# Fitting a nanobody to phosphoglycolate phosphatase

This site on phosphoglycolate phosphatase from Yersinia pseudotuberculosis poses a mixed chemical problem. Its helices and loops present acidic, basic and hydrophobic groups together, so a binder must cover the nonpolar patches while compensating any polar group it takes away from water.

Target sequence: MVKFKAIRGVAFDLDGTLVDSAPGLARAIDMALAHQGLPAAGEALVSTWIGNGADVLVERALHWAGREHNAQLVAQTRELFDHYYAKTVEQGSQLFPQVKATLAQLAANGLPIGLITNKPTPFVAPLLTSLGIADYFSVIIGGDDVVVKKPHPAPLYLLLGKLGLHAREMLFVGDSRNDIMAAQAAGCPCIGLTYGYNYGEAIATSHPDCVLAHFADLLPAIGLPSLKDQEV

Starting nanobody: QLQLVESGGGLVQAGGSLRLSCTASGRYDGIGWFRQGPGKEREFVALINVNLGKAYYADSVKGRFTISRDNAKNTLYLQMNSLKSEDTAVYYCAAFQVDPDGPSDSVYWGKGTRVTVSS

Predicted structure:
Amino acid sequence: MVKFKAIRGVAFDLDGTLVDSAPGLARAIDMALAHQGLPAAGEALVSTWIGNGADVLVERALHWAGREHNAQLVAQTRELFDHYYAKTVEQGSQLFPQVKATLAQLAANGLPIGLITNKPTPFVAPLLTSLGIADYFSVIIGGDDVVVKKPHPAPLYLLLGKLGLHAREMLFVGDSRNDIMAAQAAGCPCIGLTYGYNYGEAIATSHPDCVLAHFADLLPAIGLPSLKDQEV
Amino acid sequence: QLQLVESGGGLVQAGGSLRLSCTASGRYDGIGWFRQGPGKEREFVALINVNLGKAYYADSVKGRFTISRDNAKNTLYLQMNSLKSEDTAVYYCAAFQVDPDGPSDSVYWGKGTRVTVSS
């Protein structure tokens, strides 16, 4: 069902939209906890904490480990997390179903593809390369590439400028309220995905223009053939 | 306050099977099973992340245990096959609620159900 007309570019969030990042994040969290003499949380539990950024992730981990938050401990543990995550970001992460095939179809139809993530910039390229999708992105905006991150529209404005597009021409696809708020503030049409990391809140609560349960369904939403309707 | 009620524990021979149930009174972001064997610390067994729809398993139970949910009954199941004496433990249902606006989280535990695997 075509929902969006006149789309000339598509941009994506990374964690929770394209990639299940829980393995690398959980390893880094558990290494940071171990350095502090605290018990490991494990990937299953850490996966329930992703979605509100690394500071919140660290605070949830410390709370689970039986430590009251205080600003110094959070800052120390966050520094340890960043150190370990530089080593673990590529470990065990997987693309969500049909992500690679969908990106290939967007590229085959001549649509420039952008990436906008609050993930710190140095972690982005290694992750994309390890998953075999780096070459699809013509513009990548990591967390260090802007003064302010999502939900502020600044990274979307930067991407629009780099692609030479009007806001209405760039579809933004994300899994969290940060993505939807940034797109709405920028004036970009947006899709919210029901899976991913929107911690304790249904993505529909943020009122995206369209809600999808499966990543590949974005293709018919912009007037392209679905993957199941395409010839082999 | 989320309530969790386990059932289905019992005595079973090695190699046998058992199914545990856990009924929850409310909503959660993750729900799963932990166990505590004699003289051991509580350890992770299996968990479903509700948002991802993904099941996670401890290495010691992969291929033998299956976690599943009946959403209509708000009931979690653990199907345990090929049981070993090392699986003898009290099995606890645990549910995880996360505050969407902050770092707070809550963990709710059931009272546990005993599984004894005899050789």

All structures and binding changes here are computed, and none has been checked by experiment. Numbering is sequential along each chain, with no antibody scheme. Each candidate is built on the running best, initially the starting nanobody.

## Candidate 1: N49V, G102S, D105S

Binder N49 hydrogen-bonds to target S47, the G102 backbone to target R60, and D105 to target W49 and H63. The variant's predicted affinity is about the same as that of the running best, which stays in place.

V49 rests against target A44, S47 and T48, S102 keeps the backbone bond, and S105 bonds to target R60 and H63. Gains and losses may cancel.

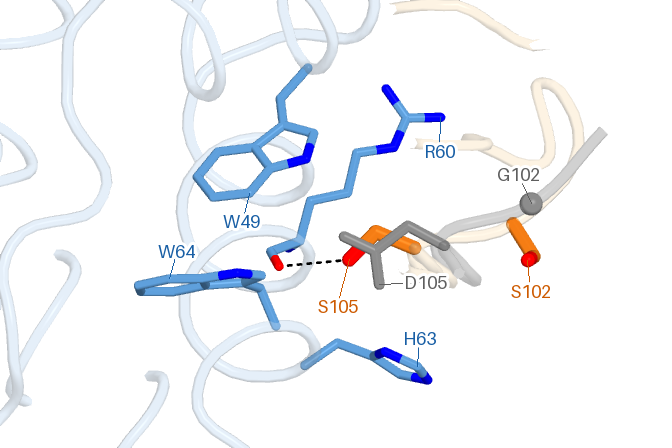
D105S and G102S near target W49, R60, H63 and W64, with old side chains gray, new ones orange and target residues blue. The close-ups each come from a single predicted structure, whose polar contacts are dashed; the text follows the consensus of the predictions, so the two can differ.

## Candidate 2: D29Q, L47T, Y56M

Binder D29 grazes target T48 and G200, L47 meets target A44, and Y56 covers target E43 and A44. Grafting these substitutions onto the running best greatly loosens its predicted grip, and they are dropped.

The complex cannot be modelled reliably. Changing both L47 and Y56 may undermine the packing around target A44.

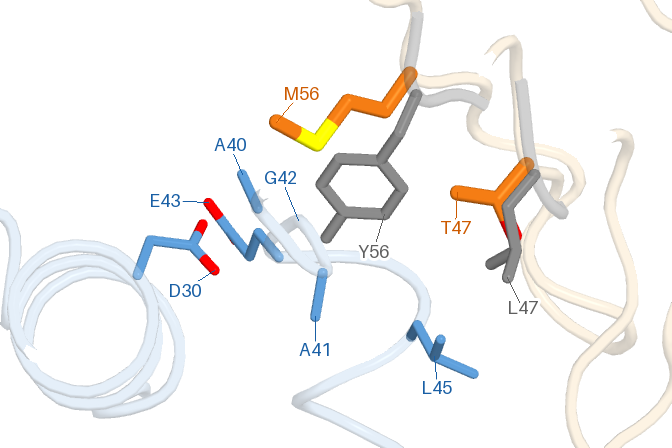
Y56M and L47T near target G42, E43 and L45, with the old binder superposed on the new pose.

## Candidate 3: F96V, S104E, D105S

Binder F96 leans on target L45, S104 has no lasting partner, and D105 bonds to target W49 and H63. The calculation gives greatly improved binding, and this becomes the running best.

V96 meets target T48, E104 brushes target R60, and the S105 backbone bonds to target H63. Smaller side chains at 96 and 105 may let the loop settle against the helices, though no single substitution can take the credit.

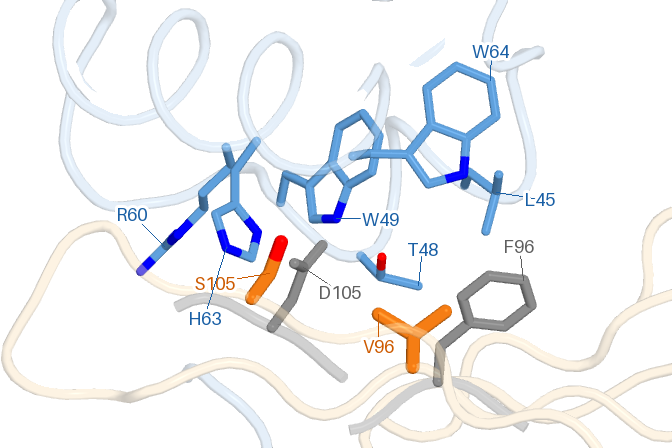
D105S and F96V near target L45, T48, W49 and H63.

## Candidate 4: R27M

Binder R27 only skims target Y199 and G200. Under R27M, the interface is expected to become slightly stronger, and the substitution is kept.

M27 finds no steady partner, while binder S105 gains contact with target W49. The contacts do not clearly explain this small gain.

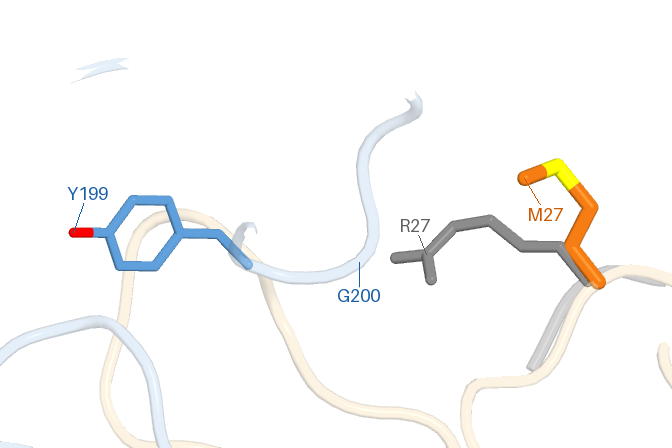
R27M near target Y199 and G200.

## Candidate 5: D29Y, Y56W, V96H

Binder D29 lightly touches target T48 and G200, Y56 covers target E43, A44 and S47, and V96 meets target T48. Predicted affinity is higher, so all three substitutions go forward.

Y29 spans target T48 and Y197 to Y199 and bonds to the backbone of target I50. W56 adds a hydrogen bond to target E43, H96 meets target L45, and binder N51 gains bonds to the backbone of target N198 and Y199. Closer engagement of that target loop plausibly helps.

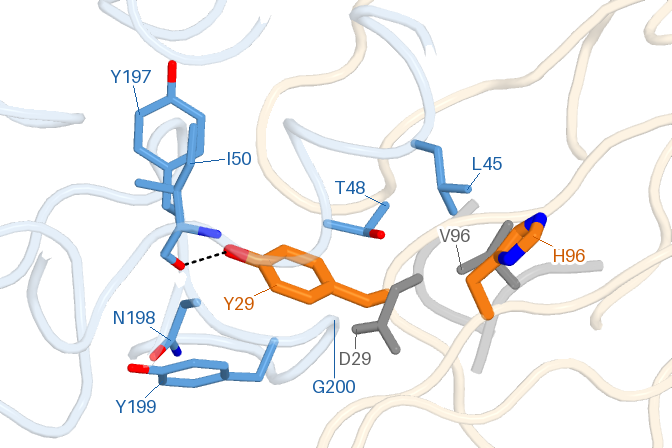
D29Y and V96H near target L45, T48, I50 and Y197 to G200.

## Candidate 6: V98Q, S105E

Binder V98 lies against target R60 and Y199, while S105 nestles by target W49 and bonds to target R60, H63 and W64. Adding this pair sharply loosens the modelled grip, and the running best stands.

No dependable arrangement emerges. Both side chains grow longer, and I suspect that at least one no longer fits.

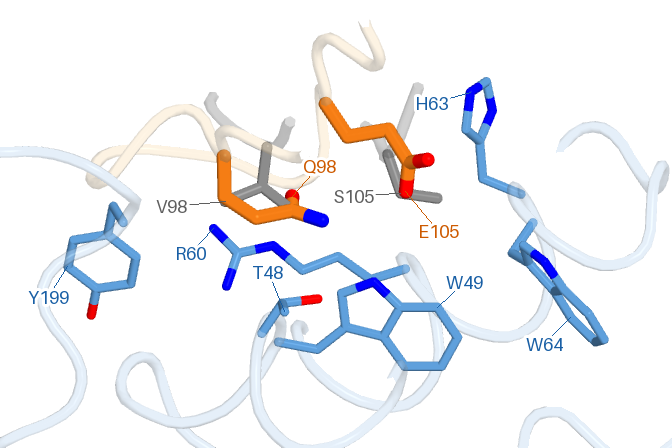
V98Q and S105E near target W49, R60, H63, W64 and Y199.

## Candidate 7: K54R, S105Q

Binder K54 forms salt bridges with target D20 and E43, and the S105 hydroxyl bonds to the backbone of target R60 and W64. Computed binding is impaired, so neither substitution is kept.

R54 preserves the salt bridges, while Q105 touches target W64 but loses the bond to it. Binder L52 also loses its backbone bond to target G196. The larger side chains may nudge the interface out of register.

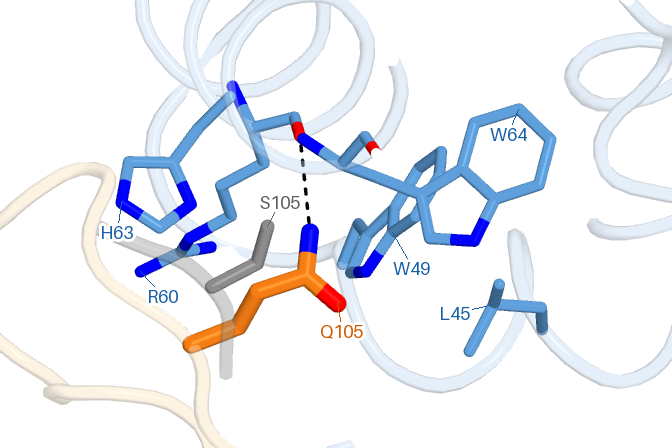
S105Q near target W49, R60, H63 and W64.

## Candidate 8: Y29V, L52R, V98N

Binder Y29 spans target T48 and Y197 to Y199, L52 sits against target D20, F96 and Y197, and V98 meets target R60 and Y199. The interface is predicted to become much weaker, and the set is discarded.

The binder's placement is now uncertain. Putting charged or polar groups where leucine and valine cover aromatic rings is a likely cost.

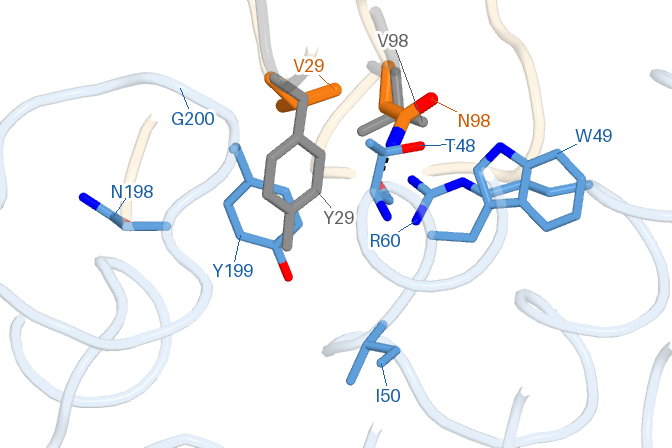
Y29V and V98N near target T48, R60, N198 and Y199.

## Candidate 9: P100F

Binder P100 rests on target R177 and Y199, and its backbone bonds to target N52. The variant's expected affinity is far lower, so proline stays.

F100 keeps those contacts and adds target N178, but binder E104 lets go of target H63, and S105 loses its contact with target W49 and its bond to target W64. Proline's ring probably holds the loop in a shape that serves these residues.

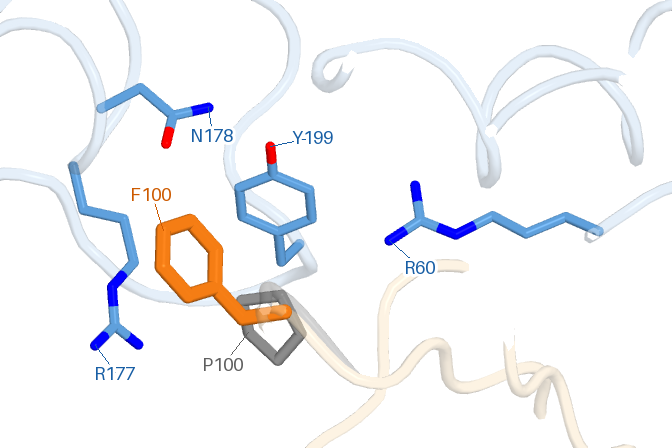
P100F near target R60, R177, N178 and Y199.

## Candidate 10: N51S, P100Q

Binder N51 hydrogen-bonds along the target backbone from N198 to E201, and P100 lies against target R177 and Y199. Grafting in this pair greatly weakens the predicted grip, and it is set aside.

There is no trustworthy complex to inspect. Serine may be too short to reproduce the amide's bonds, and losing proline may relax the loop.

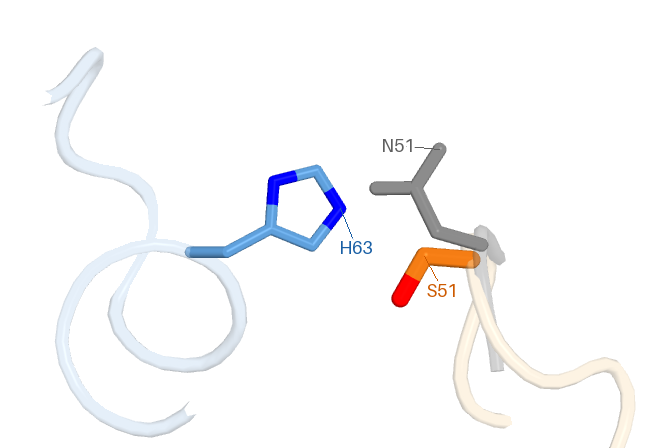
N51S with target H63, the old binder overlaid on the new pose.

## Candidate 11: N49Q, N51L

Binder N49 bonds to the side chain and backbone of target S47, and N51 to the target backbone from N198 to E201. The prediction is severely impaired binding, so both asparagines remain.

The binding geometry is unresolved. Leucine's side chain cannot hydrogen-bond, which fits a need for the amide at 51, although the longer glutamine at 49 could also be responsible.

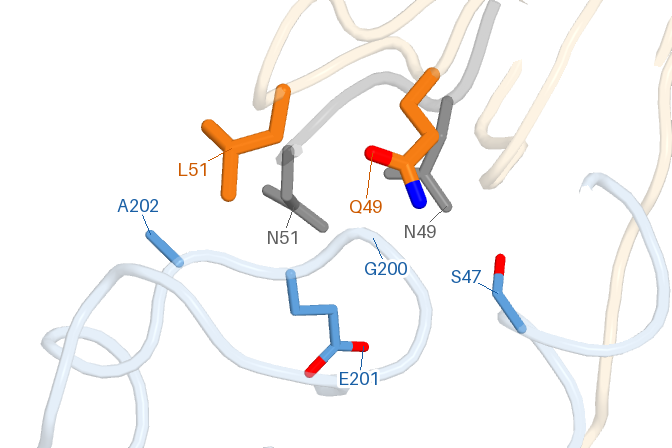
N51L and N49Q near target S47 and G200 to A202, with the old binder superposed on the new pose.

## Candidate 12: V98T

Binder V98 contacts target R60 and Y199. Under V98T, the modelled interface becomes neither appreciably stronger nor weaker, and valine is retained.

T98 keeps those contacts and bonds to the backbone of target T48, while binder P100 loses its bond to target N52. Threonine has nearly valine's shape, and its new bond may simply repay the cost of burying a hydroxyl.

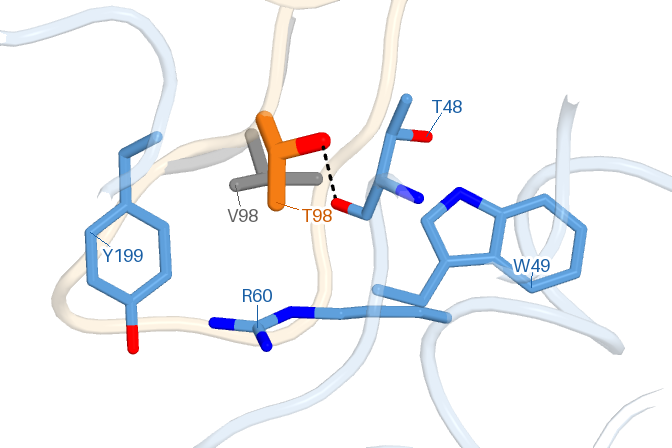
V98T near target T48, W49, R60 and Y199.

## Candidate 13: V98Q

The same binder valine, against target R60 and Y199, now becomes glutamine. Predicted affinity is far lower, and the running best is unchanged.

Q98 bonds to target W49, but binder F44 leaves target A44 and N49 loses its bond to the backbone of target S47. Since threonine is tolerated, length or shape seems a likelier problem than polarity alone. This substitution could be enough to account for candidate 6.

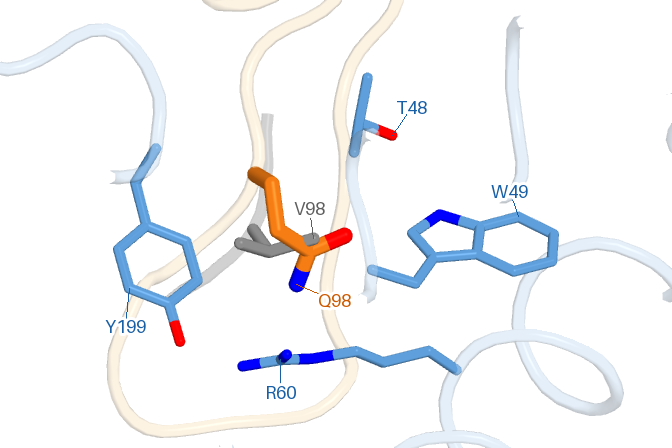
V98Q near target T48, W49, R60 and Y199.

## Candidate 14: L47V

Binder L47 rests against target A44. Introducing valine loosens the computed grip, so leucine stays.

V47 still reaches target A44, but binder F44 no longer does, and N49 loses its bond to the backbone of target S47. Leucine's extra reach may help seat this face of the nanobody on the helix.

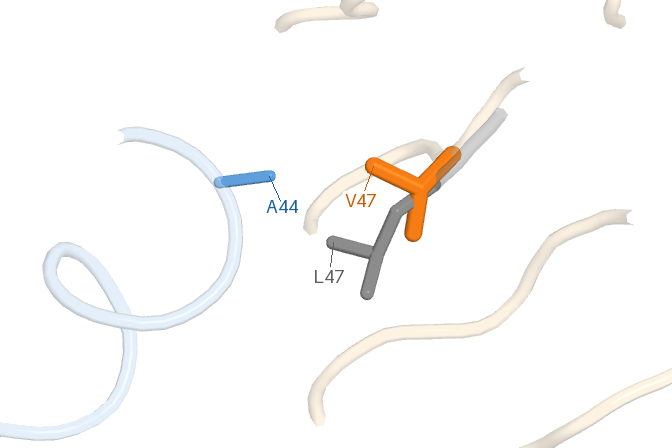
L47V beside target A44.

## Candidate 15: M27R, S106Y

Binder M27 by now touches target E201, while S106 has no regular partner. Modelled binding improves, and both substitutions are carried forward.

R27 lies against target G200, Y106 makes no steady contact, and binder H96 gains target T48. Because removing this arginine was slightly favorable earlier, tyrosine or the changed surroundings may be responsible, but the contacts do not settle it.

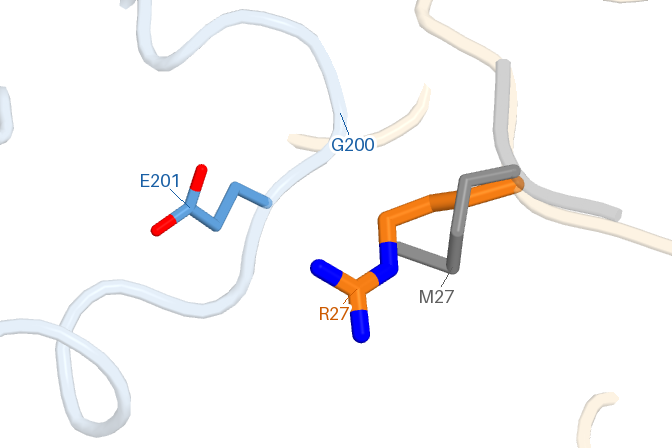
M27R near target G200 and E201.

## Candidate 16: Y29A, W56Y

Binder Y29 covers target T48 and Y197 to Y199, while W56 bonds to target E43 and touches target A44 and S47. With this pair the interface is expected to become slightly stronger, giving a new running best.

A29 still meets target T48 and Y199, and Y56 covers target E43 and A44. Binder V98 gains target T48, and D101 regains a salt bridge with target R177. Shedding bulk may let these residues seat better.

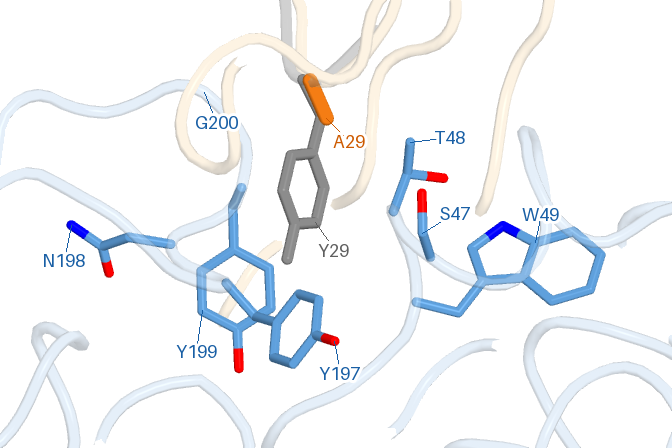
Y29A near target T48 and Y197 to G200.

## Candidate 17: H96V

Binder H96 touches target L45. The variant's predicted affinity is slightly higher, and valine is adopted.

V96 contacts both L45 and T48 of the target. A compact hydrophobic group probably suits their methyl groups better than a polar ring does. Histidine may therefore have been a passenger in candidate 5.

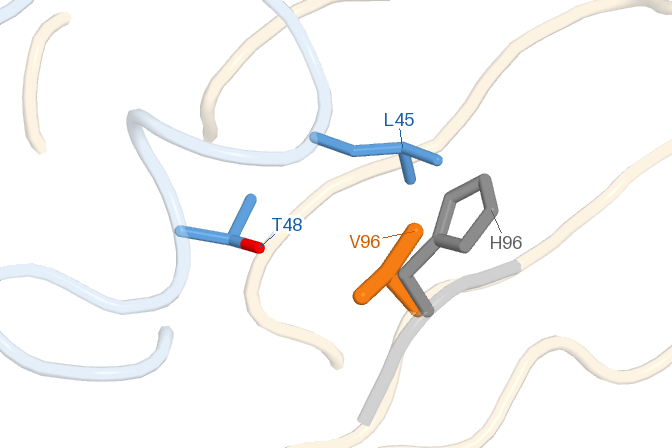
H96V near target L45 and T48.

## Candidate 18: R27F, P103L, Y106T

Binder R27 bonds to the backbone of target Y199 and touches target G200 and E201. P103 meets target E59, and Y106 now rests on target H63. Grafting in all three leaves the predicted grip about unchanged, and they are not kept.

L103 extends to target V56, while F27 has no stable partner and T106 only grazes target H63. The added packing may offset those losses.

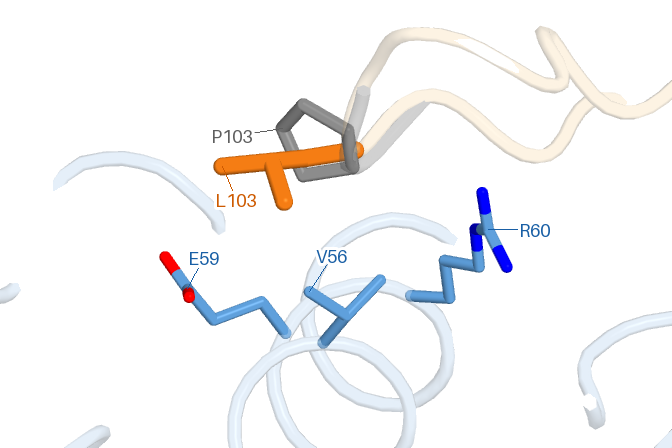
P103L near target V56, E59 and R60.

## The design with D29A, F96V, S104E, D105S and S106Y

Candidate 17 is the best overall. Its interface is modelled with confidence, and its predicted binding is far stronger than that of the starting nanobody.

Final sequence: QLQLVESGGGLVQAGGSLRLSCTASGRYAGIGWFRQGPGKEREFVALINVNLGKAYYADSVKGRFTISRDNAKNTLYLQMNSLKSEDTAVYYCAAVQVDPDGPESYVYWGKGTRVTVSS

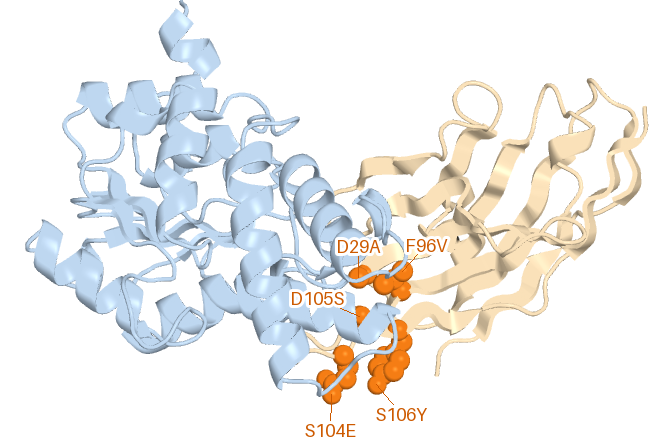
The whole final complex, with the target pale blue, the binder pale orange and side chains that differ from the start as orange spheres.

## What this target wants from a binder

Along the target helix from E43 to W49, the predictions favor close nonpolar packing: leucine over valine at binder position 47 and, slightly, valine over histidine at 96. Alanine suffices at 29, and the favored designs carry an aromatic ring at 56.

At the target loop from G196 to E201, those designs use binder N51 to hydrogen-bond to backbone and L52 to cover aromatic surface. Binder K54 pairs with target D20 and E43, and D101 with target R177. None of these positions is varied alone, so their individual importance is inferred.

Around target R60 and Y199, the predictions favor a short, branched side chain at binder 98, either valine or threonine, and proline at 100. Serine at 105 appears to suit the space by target W49 and H63, though that evidence comes from combined substitutions.

The clearest things to avoid are glutamine at 98 and phenylalanine at 100, and the predictions also caution against longer side chains at 105 or replacing N51. A new local contact is worth little here if it unseats the rest of the modelled interface.